# Fitting an antibody to a Curtobacterium DUF1653 protein

How can a binder satisfy a surface where positive, negative and aromatic side chains crowd together? That is the problem posed by this site on a DUF1653 domain-containing protein from Curtobacterium. A charge that suits one neighbour may repel the next, and a ring needs room to lie against the surface.

Target: MTPGRYRHFKGGEYEVVLLAKDVETEKPVVVYQALYGERGHWVRSLADFTEHVTRDGYDGPRFVPIVDGAGAGDARPAPSR

Starting antibody Fv: VH: DVQLKQSGPGLVQPSQSLSITCTVSGFSVAYADIHWVRQSPGKGLEWLGVIKMNDITNYNAAFISRLTISKDNSKSQVFFKMNSLQANDTGIYYCGRDGPDEDMGYWGQGTSVTVSS VL: DIQMTQTTSSLSASLGDRVTISCRASQDIKNVLNWYQQKPDGTVKLLIYYAKRLHSGVPSRFSGSGSGTDYSLTISNLEQEDIATYFCQQAQNSPYTFGGGTKLEIK

Predicted complex (target, then binder):
Amino acid sequence: MTPGRYRHFKGGEYEVVLLAKDVETEKPVVVYQALYGERGHWVRSLADFTEHVTRDGYDGPRFVPIVDGAGAGDARPAPSR
Amino acid sequence: DVQLKQSGPGLVQPSQSLSITCTVSGFSVAYADIHWVRQSPGKGLEWLGVIKMNDITNYNAAFISRLTISKDNSKSQVFFKMNSLQANDTGIYYCGRDGPDEDMGYWGQGTSVTVSS
Amino acid sequence: DIQMTQTTSSLSASLGDRVTISCRASQDIKNVLNWYQQKPDGTVKLLIYYAKRLHSGVPSRFSGSGSGTDYSLTISNLEQEDIATYFCQQAQNSPYTFGGGTKLEIK
């Protein structure tokens, strides 16, 4: 999973700052920052961050990368203009 | 620290409108989704609708013809208005804030509404 | 609309007991299920979301289980403060419907 900007399925936008490990479990965690409001920092497990969500007609990752013109995620149509 | 405080009338006559104001603190209503739920003797808990942080509303179809949810971000207030109340609309009305992944993680204290028939 | 059923409307147990409250959905809700506690004074708190995830500040004696259409809430070591009515709710698709509730009483 790559650092950068992501959109949560409820619409909030975030910047993934870094990946780390929980010292007790040795499992990866994601440190990310809200790009709205008070711009708070959050942490959750990598598994939880990348989990697939199906609800209210949404069917996709909990956080979707925001990619402007980068070629790596071509499953999404490029925005016009 | 998160609080939702509700105001509004306790007794309503048939055919009147119900207005409830949910005043929030400990978070910005501009960056939260606010749901409304009621509890009635006949129907138990019912989800009524939500106003999302982007101001889009989604209503339970059973109430959409008479329900309006709106907000004023500068006042930290969410407004609930339901028209044409009848006796079976008697119950306790709650507002609630969802979290990033959960729905109503924090609830208001409830507004008891009685509609005389 | 997805119907949520809690067939047990009332349950009596002793302090220290392990109790389980059941909830069934009329169709697969893909673990998008919440559990709420309503105290006698009307105060409502979220306990569990996404079927198994403990909400912040909720004691670890509460746990959720299940998948598909069948879900359960378990209280492992019943305490006096657990006297309440417990509701499940699906949030897979609007309208987000609730079960009828299970009232828990202490013998």

All structures and changes in binding described here come from computation, not experiment. Numbering is sequential along each chain. Antibody residues are marked heavy or light, and all others belong to the target. Each candidate is built on and compared with the reference, the best design so far.

## The heavy loops and CDR-L1

What does heavy K52M + P100F, in CDR-H2 and CDR-H3, do to the starting design?

Result: It scores above the start and becomes the reference. Heavy P100 offered a backbone hydrogen bond to H8. In a shifted pose, heavy F100 packs against H8, K10 and G12, and its backbone bonds to K10. Heavy K52 had no lasting partner, whereas heavy M52 lies against R76 in the target's C-terminal tail. Added nonpolar contact plausibly helps, but neither edit can be credited alone.

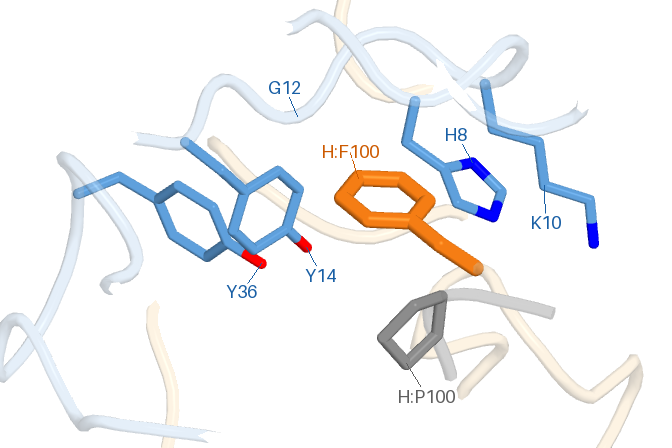
Heavy P100F near H8, K10 and G12, with the old binder laid onto the new pose; in close-ups the old side chain is gray, the new one orange and target residues blue. Dashes in these pictures mark polar contacts in a single prediction; the discussion ignores those that don't recur across predictions.

Does heavy N54D, a new negative charge in CDR-H2, help?

Result: The candidate is a poorer predicted binder. Heavy N54 only grazes D74, and the aspartate only grazes R76, forming no salt bridge. Nearby heavy residues lose their packing on P79 and R81, which may explain the cost.

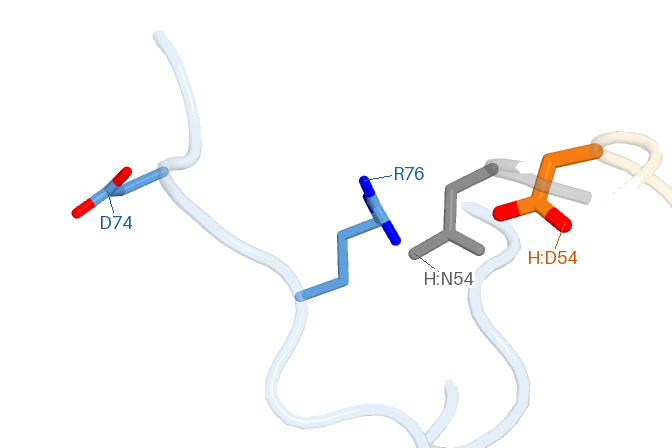
Heavy N54D with target D74 and R76.

How does light K30L, in CDR-L1, fare?

Result: It scores far below the reference. Lysine and leucine both rest against T54, so the local contact does not explain the drop. The pose shifts and heavy CDR-H2 loses contacts with G11 and P79, suggesting an indirect effect.

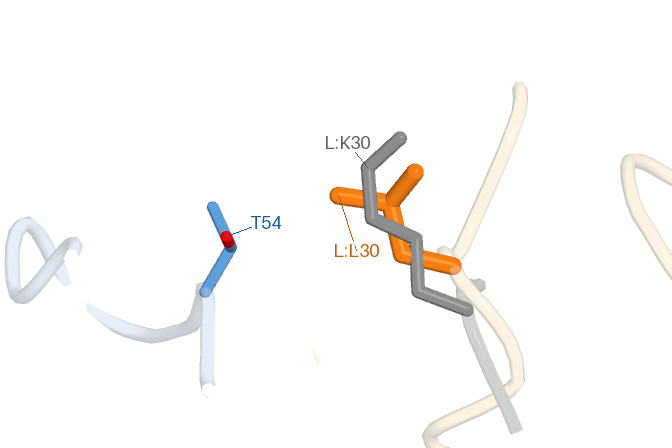
Light K30L beside target T54.

What about a ring in CDR-H2, with heavy M52Y?

Result: This is expected to be a weaker binder. The tyrosine meets R81 instead of R76, the pose moves, and heavy D33 loses its salt bridge to R76. The flexible methionine may fit this arrangement more easily.

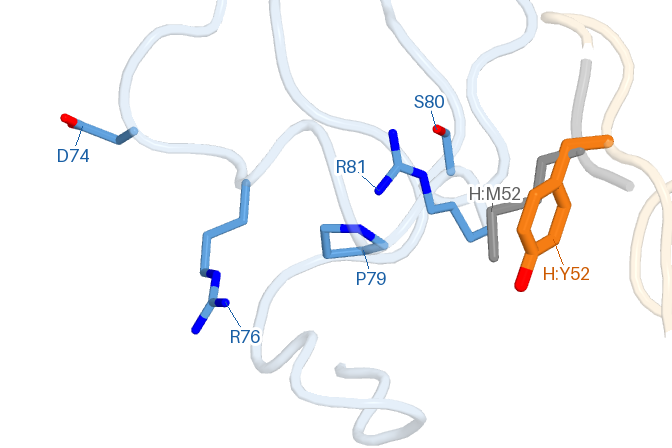
Heavy M52Y near target R76, P79 and R81.

## Across the two chains

What follows from heavy D33E + heavy Y59E + light Y96H?

Result: The candidate falls far below the reference. Heavy E33 keeps the R76 salt bridge and reaches K10, but heavy E59 hardly meets R81, where tyrosine packed. Light H96, in CDR-L3, keeps the hydrogen bond to D56 without the packing. Heavy F100 also comes away from H8 and K10. Lost ring contacts are a plausible cause, though no edit is isolated.

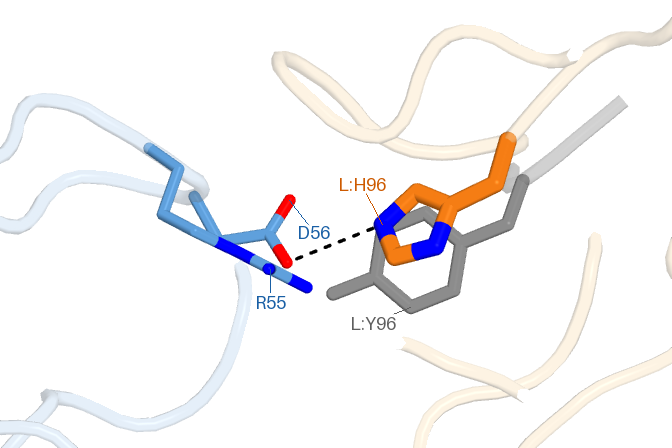
Light Y96H with target R55 and D56.

And heavy M53L + light R53H + light Y96K?

Result: A far poorer predicted binder emerges, with no reliable pose. In the reference, heavy M53 touches G11, light R53 pairs with D48 and E51, and light Y96 bonds to D56. A shorter, mostly neutral histidine would struggle to replace those salt bridges, but any of the edits could be responsible.

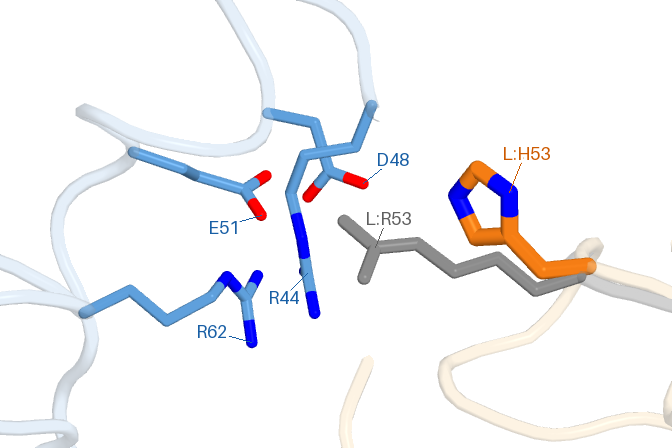
Light R53H laid onto the earlier design's pose, near target R44, D48, E51 and R62.

## The CDR-H3 loop

What happens when heavy F100G removes a side chain?

Result: It scores below the reference. The backbone hydrogen bond to K10 survives, but the packing on H8, K10 and G12 goes. This single edit suggests that the ring itself contributes.

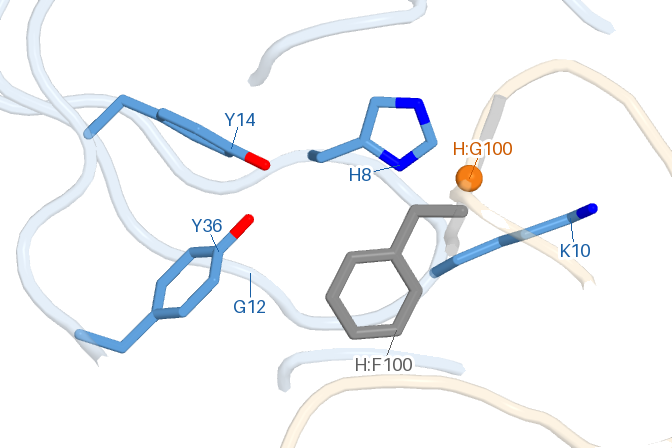
Heavy F100G near target H8, K10 and G12.

How does heavy D101T + heavy E102Y + light S94V compare?

Result: It is expected to be a much weaker binder, and no dependable pose is found. Heavy D101 had bonded to H8 and paired with R44, while heavy E102 and light S94 made backbone hydrogen bonds to K10 and D56. Two negative charges disappear beside a basic patch, though the edits' shares cannot be separated.

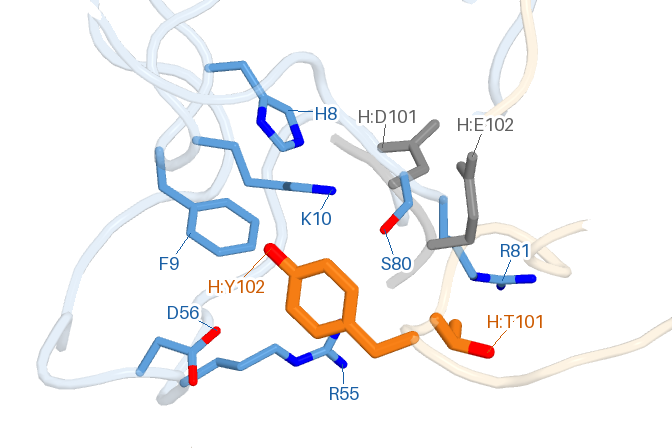
Heavy E102Y and D101T, with target residues including H8, F9 and K10.

What is the effect of heavy D98Y + D101N?

Result: The pair scores far below the reference and cannot be placed with confidence. The original aspartates form salt bridges with K10 and R44, respectively. Asparagine keeps roughly the shape of aspartate, but neither replacement supplies a charge.

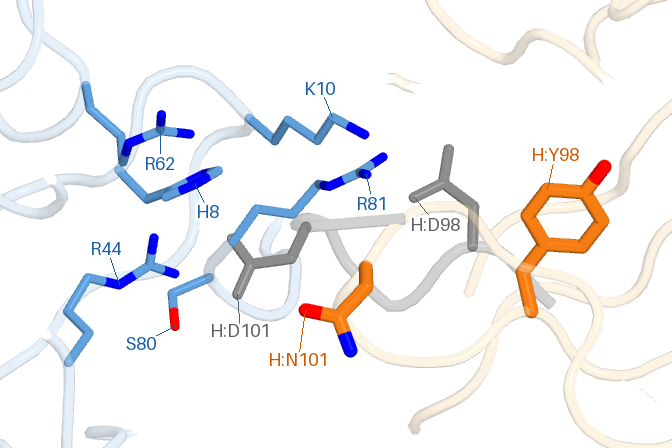
Heavy D101N and D98Y, with target H8, K10, R44 and R62.

Does reversing a charge with heavy D103K pay?

Result: It gives a far poorer predicted binder, without a trustworthy pose. Heavy D103 pairs with both K10 and R55, so a lysine here probably turns attraction into repulsion.

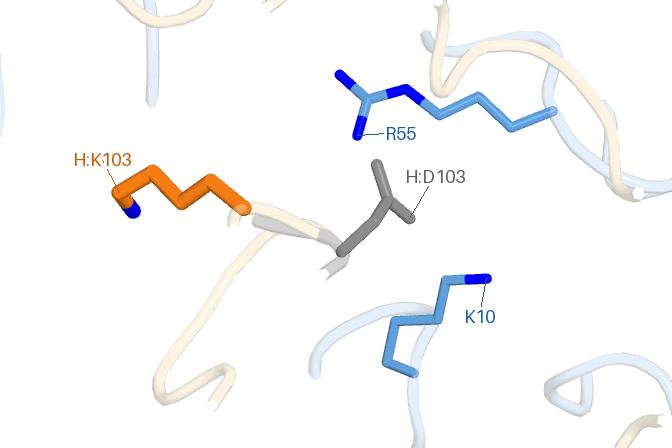
Heavy D103K with target K10 and R55.

What about the small polar side chain of heavy D101S?

Result: This scores far below the reference, and the pose is again uncertain. Serine can hydrogen-bond, but it is shorter than the aspartate that reaches H8 and cannot form its salt bridge to R44. Threonine, asparagine and serine all accompany large losses here, and this isolated edit points to the carboxylate.

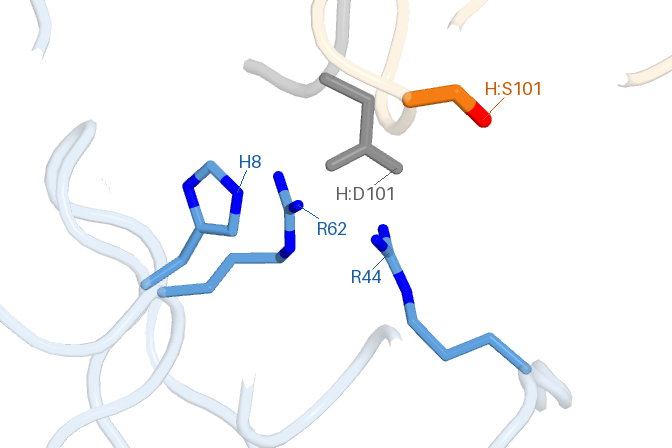
Heavy D101S near target H8, R44 and R62.

Is there room for heavy G99F?

Result: The candidate is expected to be a stronger binder and becomes the reference. The glycine had no consistent contact, whereas heavy F99 packs against W42. The pose shifts: heavy D33 trades R76 for K10, and heavy F100 now sits among H8, Y14, Y32, W42 and F63. Fuller coverage of this aromatic patch probably explains the gain.

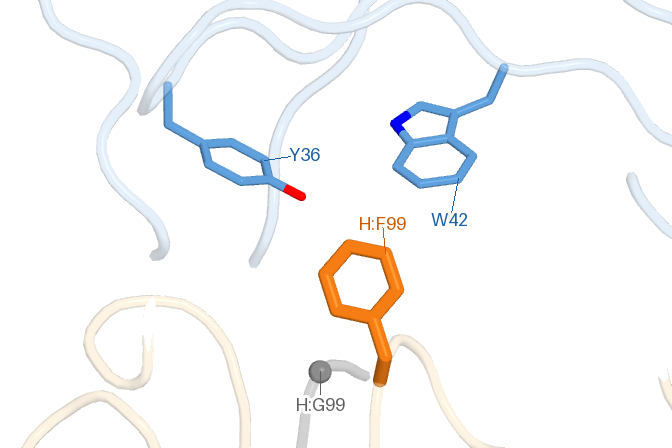
Heavy G99F with target Y36 and W42.

## The light loops and their heavy partners

How does light K30L fare on this reference?

Result: It scores about level and is not kept. Leucine again takes over the contact with T54, and only the packing of heavy N54 on P79 is lost. An edit's effect evidently depends on the design around it.

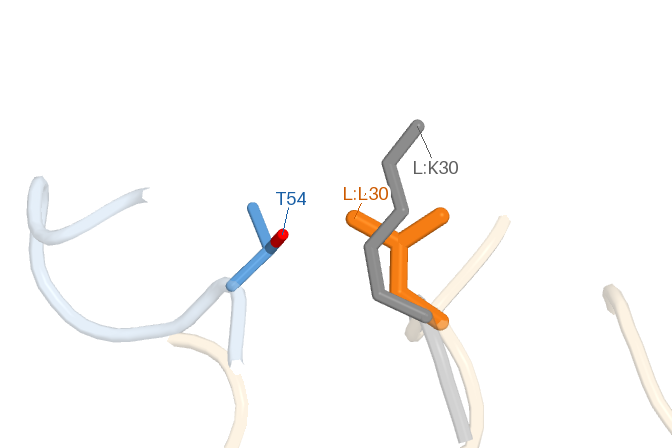
Light K30L next to target T54.

What does exchanging rings with heavy F99W + light Y50H do?

Result: It yields a much poorer predicted binder. Heavy W99 still lies on W42, but heavy F100 loses its H8 packing and K10 hydrogen bond. In CDR-L2, light Y50 packed on V53 and bonded to R55, while histidine only brushes E51. Crowding by tryptophan, the missing tyrosine, or both could be responsible.

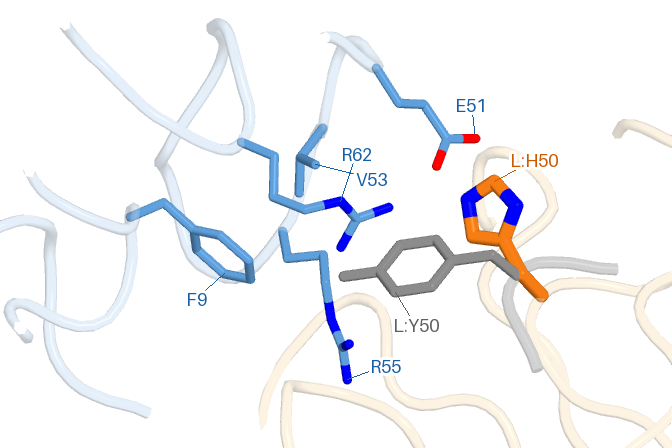
Light Y50H near target E51, V53 and R55.

How does heavy F100I + light Y50K + light S94Y turn out?

Result: It lands far below the reference. Heavy I100 retains H8 and W42 but loses Y14, Y32, F63 and the bond to K10. Light K50 gives up V53 and R55 to pair with D48 and E51, close to the repelling R62, while light R53 loses E51. Light Y94 packs on D56 in place of a backbone hydrogen bond. The new salt bridges apparently cannot offset these combined losses.

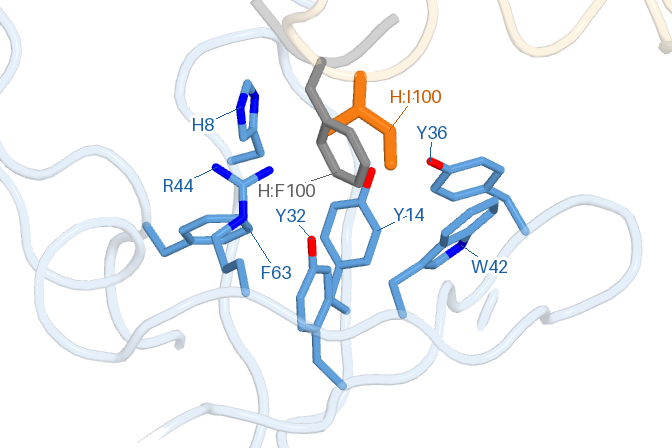
Heavy F100I among target H8, Y14, Y32, W42 and F63.

Does a more hydrophobic CDR-L2, with light Y50L + R53I, suit the site?

Result: The candidate is expected to be a weaker binder. Light L50 loses the tyrosine's contacts and merely skims R62. Light I53 finds no steady partner, escaping repulsion from R62 but surrendering D48 and E51. This charged surface seems to prefer polar partners.

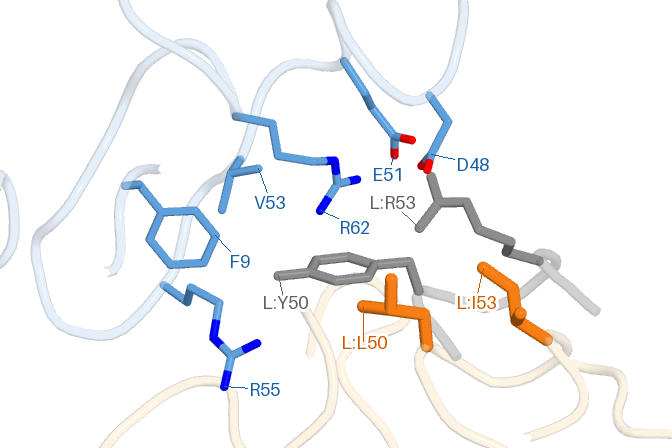
Light Y50L and R53I near target D48, E51, V53, R55 and R62.

What comes of heavy I56V + light K30L + light R53K?

Result: It scores above the reference and replaces it. Light K53 keeps the salt bridges to D48 and E51 and remains near R62. Light L30 still touches T54, and neither residue at heavy 56 makes a steady contact. Heavy D101 gains packing on R62, but such small changes do not clearly explain the improvement or single out an edit.

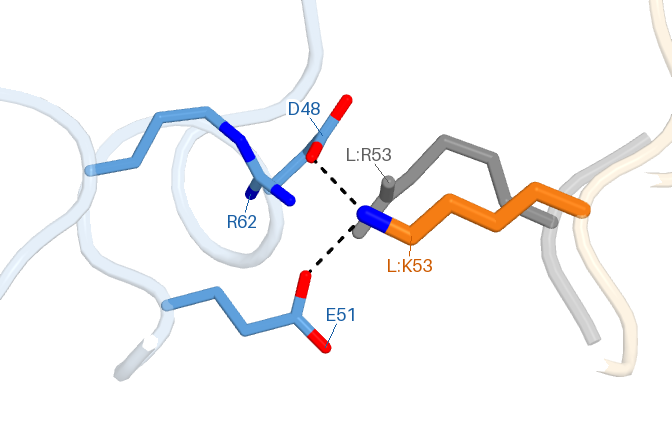
Light R53K with target D48, E51 and R62.

## What the target asks of a binder

The best design carries heavy K52M + I56V + G99F + P100F and light K30L + R53K. It is a far better predicted binder than the start, with a confidently modelled interface.

Final design: VH: DVQLKQSGPGLVQPSQSLSITCTVSGFSVAYADIHWVRQSPGKGLEWLGVIMMNDVTNYNAAFISRLTISKDNSKSQVFFKMNSLQANDTGIYYCGRDFFDEDMGYWGQGTSVTVSS VL: DIQMTQTTSSLSASLGDRVTISCRASQDILNVLNWYQQKPDGTVKLLIYYAKKLHSGVPSRFSGSGSGTDYSLTISNLEQEDIATYFCQQAQNSPYTFGGGTKLEIK

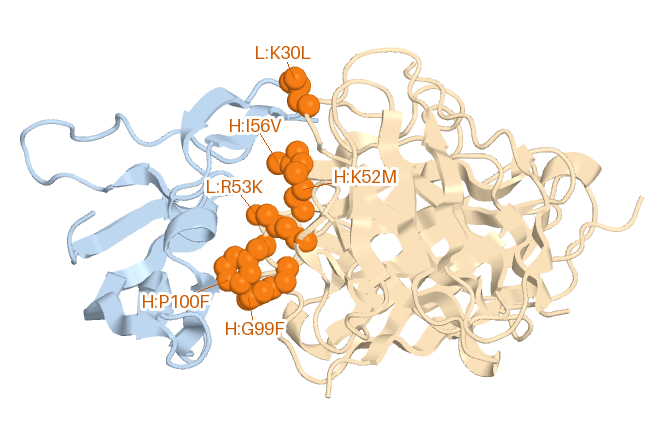
The whole final complex, with the target pale blue, the binder pale orange and side chains that differ from the start as orange spheres.

The predictions favor a CDR-H3 that is both aromatic and acidic. Phenylalanines at heavy 99 and 100 cover W42 and the patch around H8, Y14, Y32 and F63. Aspartates at heavy 98, 101 and 103 meet K10, R62 and R55, respectively, in the final pose, with single edits supporting the latter two positions.

On the light chain, they favor a positive side chain at 53 for D48 and E51, and tyrosines at 50 and 96 for R55 and D56, although this evidence comes from combined edits. Light A91, Q92 and S94 add backbone-mediated hydrogen bonds along T54 to D56.

The predictions argue against removing or reversing these CDR-H3 charges, shrinking heavy F100, or making CDR-L2 hydrophobic. Contacts with the target's tail vary from pose to pose and look like a less dependable foundation.